# Shaping a nanobody against an Enterococcus MmcQ/YjbR protein

An isoleucine on a surface loop is the most distinctive residue of this site on the MmcQ/YjbR family DNA-binding protein of Enterococcus diestrammenae. Every structure here is a computed model, and every outcome is a prediction rather than a measurement.

Target: MLQRAVVSEYISTNFGTSEDFLFEKHPSFGVFRHPISGKWFGVLMEIPRRKLYVSEADDEDIVILNVKINPELGEILRNKPGIYAAYHMNKQHWVSLDLSQLSELSEVVQLVEDSFKLTR

Starting nanobody: QVQLVESGGGLVQAGDSLRLSCAASGLTSRINAMGWFRQAPGREREFVASILATGETYYGTDSVKGRFAISRDNAKNTMYLQMNSLKPEDTAVYYCAANVRLPGGRFEDYWGQGTQVTVSS

Numbering runs sequentially along each chain, not by an antibody scheme. The isoleucine, target I36, meets binder F37, F47, S50 and N99. The binder's CDR2 reaches target F116 on a helix, while CDR1 and CDR3 meet the loop around target G16. Each trial makes swaps in the baseline, the best binder so far.

Trial 1. The swaps are M34A, Y58F and D109H. Binder M34 grazes target I36, binder Y58 lies against target H34, F116 and R120, and binder D109 has no steady partner. The variant is predicted to be affinity-enhancing and becomes the baseline. Binder A34 and F58 keep the old contacts, and binder H109 and A33 now reach target P35, although binder N99 leaves target I36. A closer fit around the proline may help, but no single swap can take the credit.

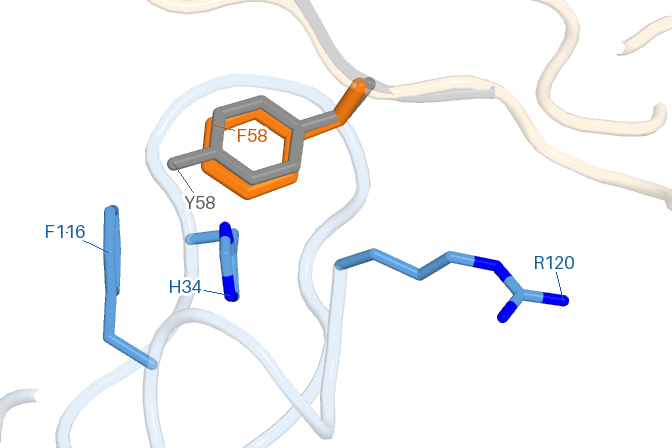
Y58F beside target H34, F116 and R120, with the old side chain gray, the new one orange and target residues blue. Dashes in these pictures mark polar contacts in a single prediction; the discussion ignores those that don't recur across predictions.

Trial 2. F58Y restores the hydroxyl beside target H34, F116 and R120, and H109F replaces the histidine brushing target P35. Predicted binding deteriorates versus the baseline. Binder Y58 keeps the same partners, binder F109 rests on target I36, and binder N99 hydrogen-bonds to the backbone of target P35. These apparent gains leave the decline unexplained.

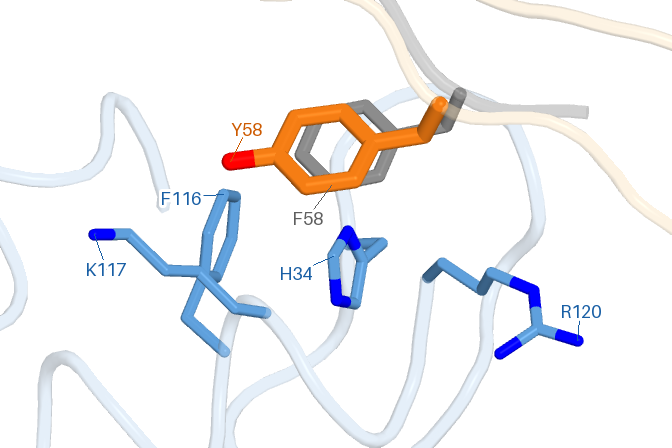
F58Y with target H34, F116, K117 and R120.

Trial 3. N32H replaces an amide that hydrogen-bonds to the backbone of target G16, and F107I replaces a ring covering target G16 and T17. For this pair, modelled binding gets much worse, and no reliable complex emerges. Glycine leaves its backbone exposed, so a small hydrogen-bonding group and a flat ring may suit it better than these replacements.

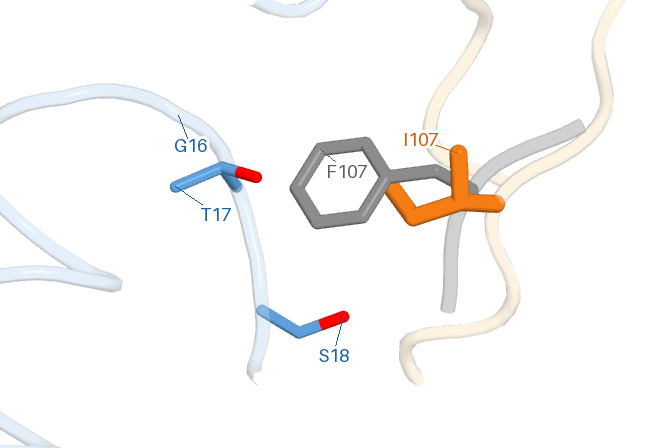
F107I laid onto the earlier pose, with target G16, T17 and S18.

Trial 4. L52I changes the leucine against target P35 and F116, F58Y alters the ring beside target H34, F116 and R120, and H109R changes the residue skimming target P35. Together they are predicted to render the binder far less sticky. Its placement is uncertain, so the cause is unclear, though isoleucine's branch near the backbone could fit poorly.

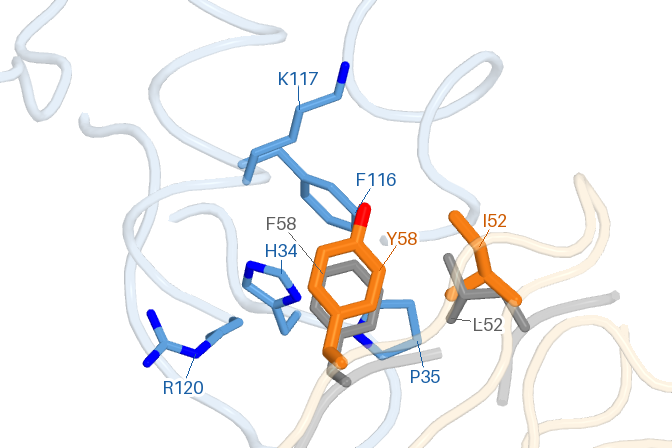
F58Y and L52I with target H34, P35, F116, K117 and R120.

Trial 5. The swaps are G35A, L52F and E56Y. Binder G35 grazes target I36, binder L52 contacts target P35 and F116, and binder E56 forms a salt bridge with target K117. The prediction is strongly affinity-reducing, with no dependable binding arrangement. All three add bulk and one removes a charge pair, so crowding and lost attraction are both plausible.

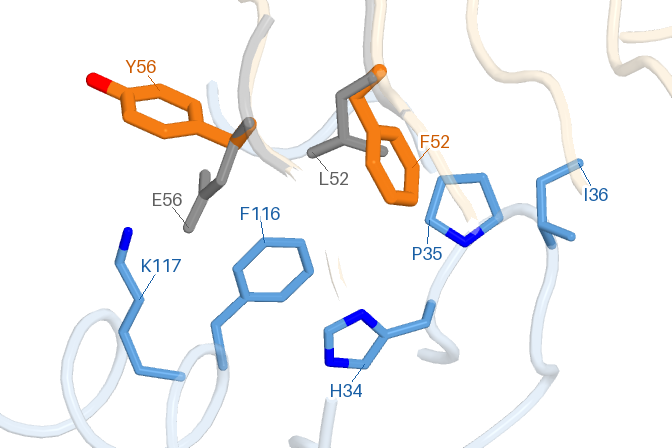
L52F and E56Y laid onto the earlier pose, with target H34, P35, I36, F116 and K117.

Trial 6. A34V enlarges a residue at the edge of target I36, and L52P replaces the leucine spanning target P35 and F116. Computed binding falls below the baseline. Binder P52 reaches only target F116, probably too short to span both. Gains elsewhere, binder F58 against target K117 and a hydrogen bond from binder H109 to the target P35 backbone, evidently do not compensate.

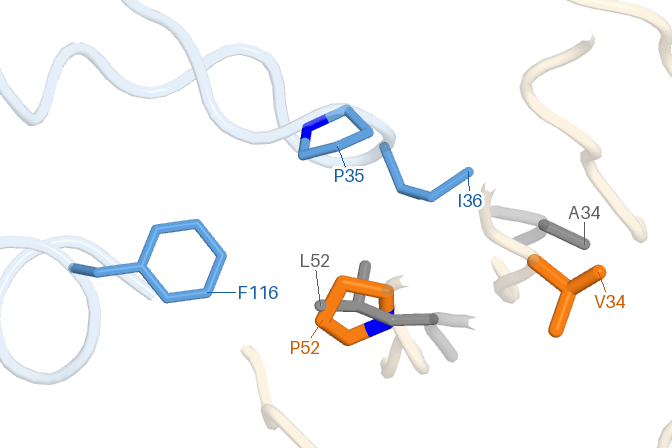
L52P and A34V with target P35, I36 and F116.

Trial 7. L52M changes the same leucine between target P35 and F116, and G105N adds a side chain where there is no steady contact. With these swaps, predicted binding gets better, and both are carried forward. Binder M52 keeps both partners, perhaps aided by its flexible, unbranched chain. Binder N105 rests against target S12 and hydrogen-bonds to target T13, whose backbone also bonds to binder R101. CDR3 thus gains a polar hold on this helix, a likely contributor.

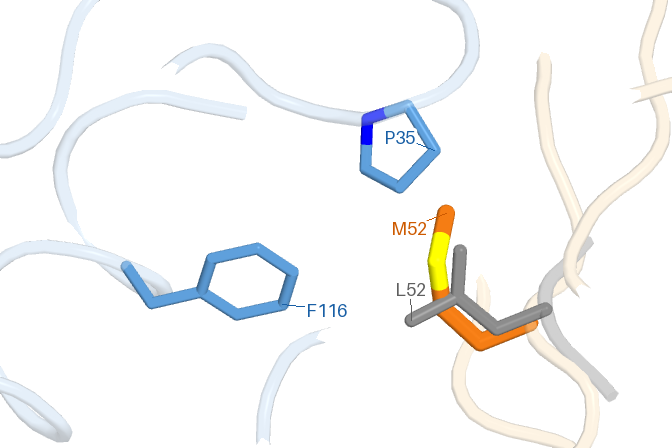
L52M with target P35 and F116.

Trial 8. F107Q replaces the ring over target G16, T17 and S18, and H109Y replaces a histidine now hydrogen-bonded to the target P35 backbone. The pair makes the binder much less sticky in the prediction, which settles on no trustworthy complex. Glutamine lacks a broad flat face, and tyrosine may be too long to preserve the hydrogen bond.

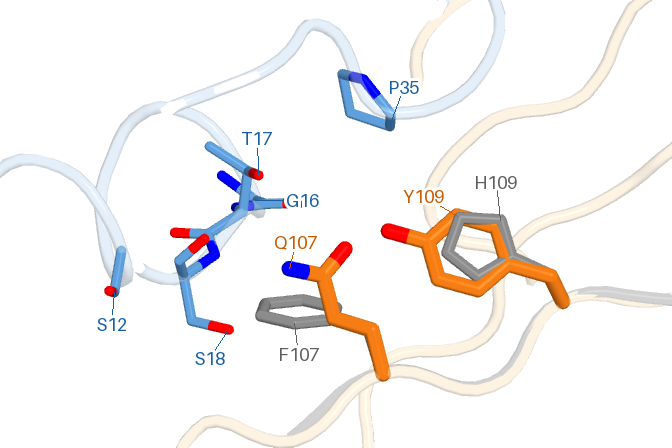
F107Q and H109Y laid onto the earlier pose, with target S12, G16, T17, S18 and P35.

Trial 9. N32D, A33V and G35A all alter CDR1. Binder N32 bonds to the target G16 backbone, binder A33 sits against target P35 and I36, and binder G35 skims target I36. The set is computed to be sharply affinity-reducing and cannot be placed with confidence. Aspartate cannot donate a hydrogen bond as asparagine can, and the other swaps may crowd the target loop.

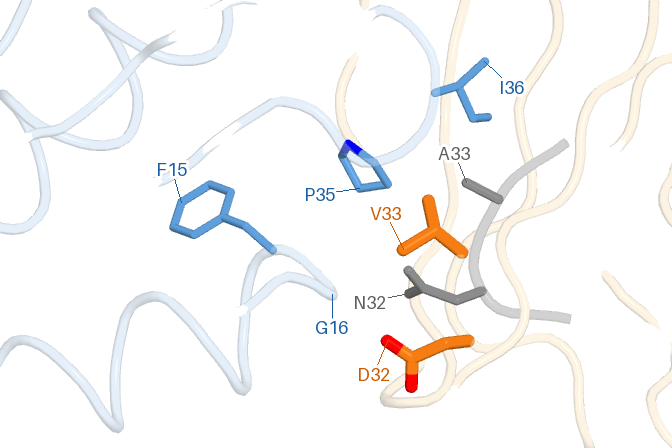
A33V and N32D with target F15, G16, P35 and I36.

Trial 10. F58H changes the ring against target H34, F116 and R120, and A97F changes an alanine lightly touching target I36. Predicted binding deteriorates greatly versus the baseline, leaving no credible arrangement. A large ring at binder position 97 may not fit beside the isoleucine, though the histidine could also be responsible.

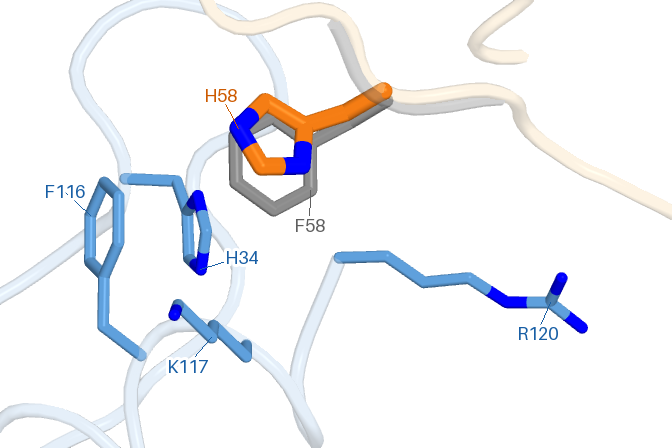
F58H laid onto the earlier pose, with target H34, F116, K117 and R120.

Trial 11. F58D and A97S revisit the ring by target H34, F116 and R120 and the alanine by target I36. Here, modelled binding stays about where it was, and the baseline is retained. Binder S97 keeps the light contact. Binder D58 loses target H34 and F116 but still touches target R120 and forms a salt bridge with target K39, while binder E56 pairs with target R120. Charge attraction apparently offsets the lost aromatic packing.

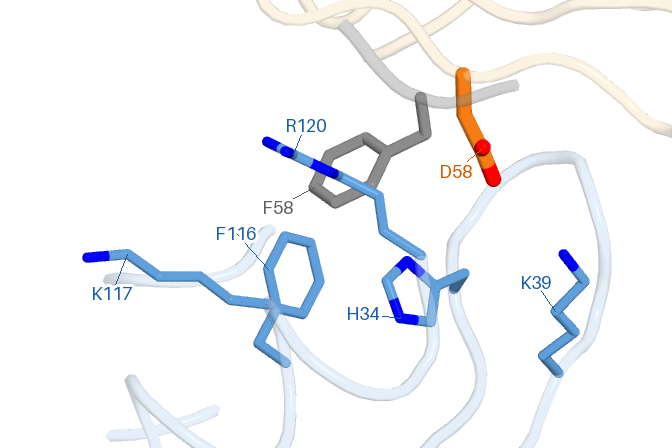
F58D with target H34, K39, F116, K117 and R120.

Trial 12. A53R changes a residue without steady target contact, and N99S shortens one lying against target P35. These swaps are predicted to render the binder stickier and enter the baseline. Binder R53 has no steady partner either, and binder S99 lightly touches target G16, P35 and I36. Binder N105 gives up its bond to target T13 and now bonds to target E9. Serine may let the loops settle together, but the contacts offer no clear explanation.

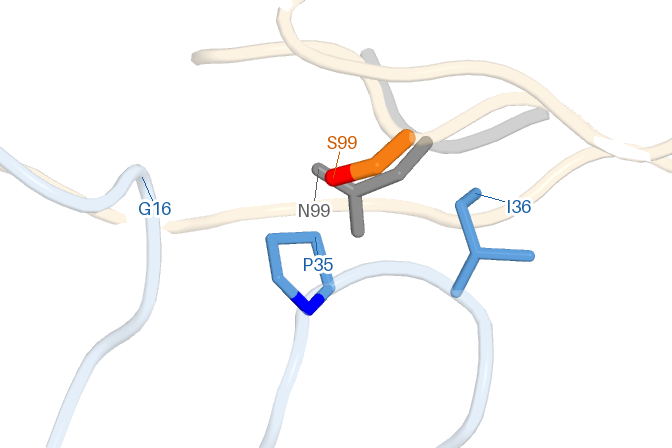
N99S with target G16, P35 and I36.

Trial 13. The swaps are E56D, S99N and N105G. Binder E56 lies along target K117, binder S99 brushes target G16, P35 and I36, and binder N105 engages target E9 and S12. The predicted effect is strongly affinity-reducing. Binder D56 has no steady partner, binder N99 rests on target P35, and binder G105 merely grazes target S18. Binder R101 also loses its bonds to the backbone of target S12 and T13, suggesting that CDR3 has released the helix.

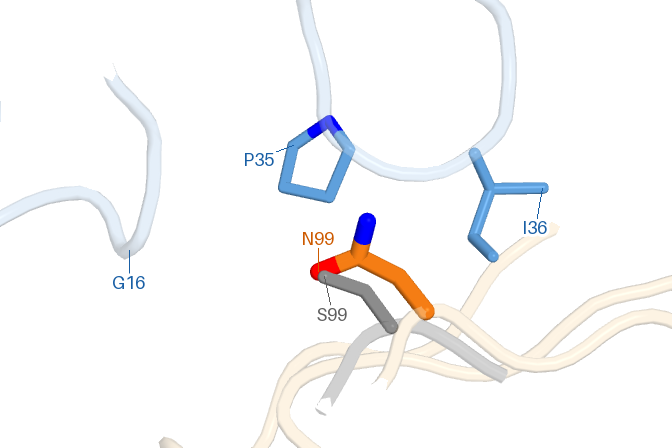
S99N with target G16, P35 and I36.

Trial 14. A97Q lengthens the alanine near target I36, and F107Y adds a hydroxyl to the ring over target G16, T17 and S18. Computed binding declines from the baseline. Binder Q97 skims target P35 and I36. Binder Y107 leaves target S18 and bonds to the target S12 backbone, while binder R101 loses its bonds to target S12 and T13. The hydroxyl may be displacing the arginine.

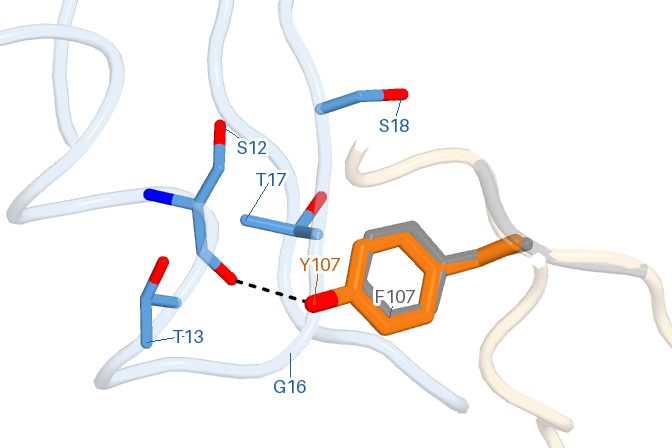
F107Y with target S12, T13, G16, T17 and S18.

Trial 15. E56D shortens the acid beside target K117, and N105G removes the amide at target E9 and S12. For this combination, predicted binding gets much worse. Binder D56 forms a salt bridge with target K117, but binder G105 only brushes target S18, which binder F107 no longer covers. Binder R101 again loses its backbone bonds. Keeping binder S99 does not rescue the design, which points to the two swaps shared with trial 13.

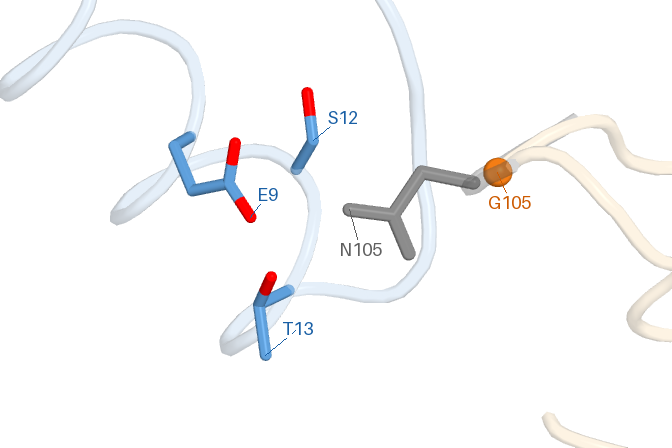
N105G with target E9, S12 and T13.

Trial 16. G35W and S50M enlarge residues touching target I36, and F58I replaces the ring against target H34, F116, K117 and R120. In the model they leave the binder far less sticky, and it shifts position. Binder W35 meets target G16 and P35, binder M50 meets target F15 and F116, and binder I58 keeps only target K117. Despite new contacts elsewhere, binder N32 loses target G16 and binder A33 loses target P35. Bulk around the isoleucine probably forces the move.

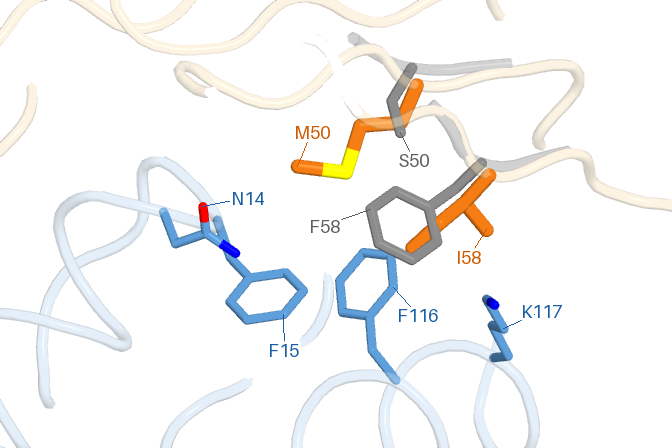
F58I and S50M with target N14, F15, F116 and K117, the old binder laid onto the new pose.

Trial 17. S99N changes the serine near target G16, P35 and I36, and N105G removes the amide engaging target E9 and S12. The pair is predicted to be affinity-reducing. Binder N99 rests on target P35, binder G105 skims target S18, and binder R101 again loses its bonds, so binder N105 probably helps position it. Trial 13 differs only by E56D and fares worse still, which favors the longer glutamate.

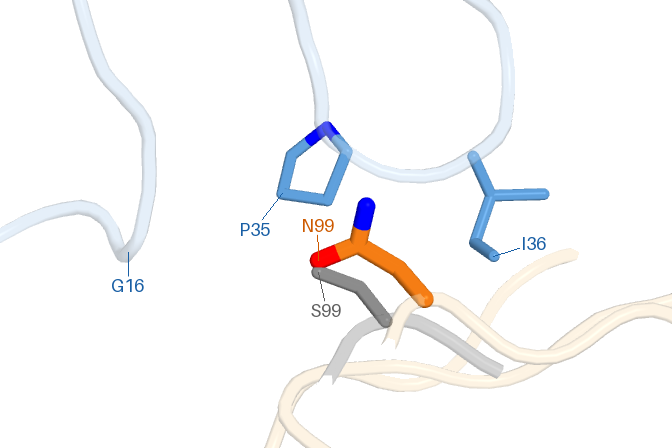
S99N with target G16, P35 and I36.

Trial 18. The swaps are A34M, E56I and F107W. Binder A34 grazes target I36, binder E56 lies along target K117, and binder F107 covers target G16, T17 and S18. Predicted binding drops far below the baseline, with no convincing complex. Tryptophan may be too large and isoleucine cannot attract the lysine, but the effects cannot be separated.

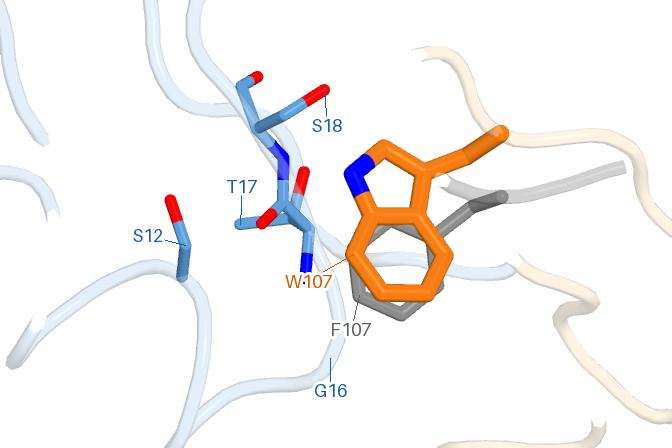
F107W with target S12, G16, T17 and S18.

The best design comes from trial 12 and carries M34A, L52M, A53R, Y58F, N99S, G105N and D109H. It is predicted to bind far better than the start, with a confidently modelled interface, although binder K65 sits near the like-charged target R120.

Final nanobody: QVQLVESGGGLVQAGDSLRLSCAASGLTSRINAAGWFRQAPGREREFVASIMRTGETFYGTDSVKGRFAISRDNAKNTMYLQMNSLKPEDTAVYYCAASVRLPGNRFEHYWGQGTQVTVSS

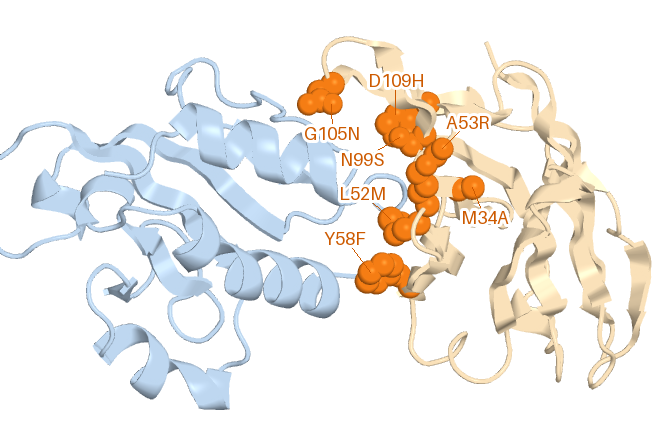
The final complex, with the target pale blue, the binder pale orange and side chains that differ from the start as orange spheres.

The predictions favor a snug cradle for target P35 and I36: binder F37 and F47, small residues at binder positions 33, 34, 35, 50, 97 and 99, and binder H109 bonding to the proline's backbone. Around target F116 and K117, they favor flexible, nonpolar M52, long, acidic E56 and aromatic F58 on the binder, though aspartate at 58 does about as well alongside A97S. Target G16 to S18 suits the amide of binder N32 and the plain ring of binder F107, and target E9, S12 and T13 suit hydrogen bonds from binder N105 and R101.

Since swaps come in groups, most individual preferences remain inferences. The predictions argue against adding bulk around target I36, shortening binder E56, replacing binder F107, or making any change that costs binder R101 its hold on the helix.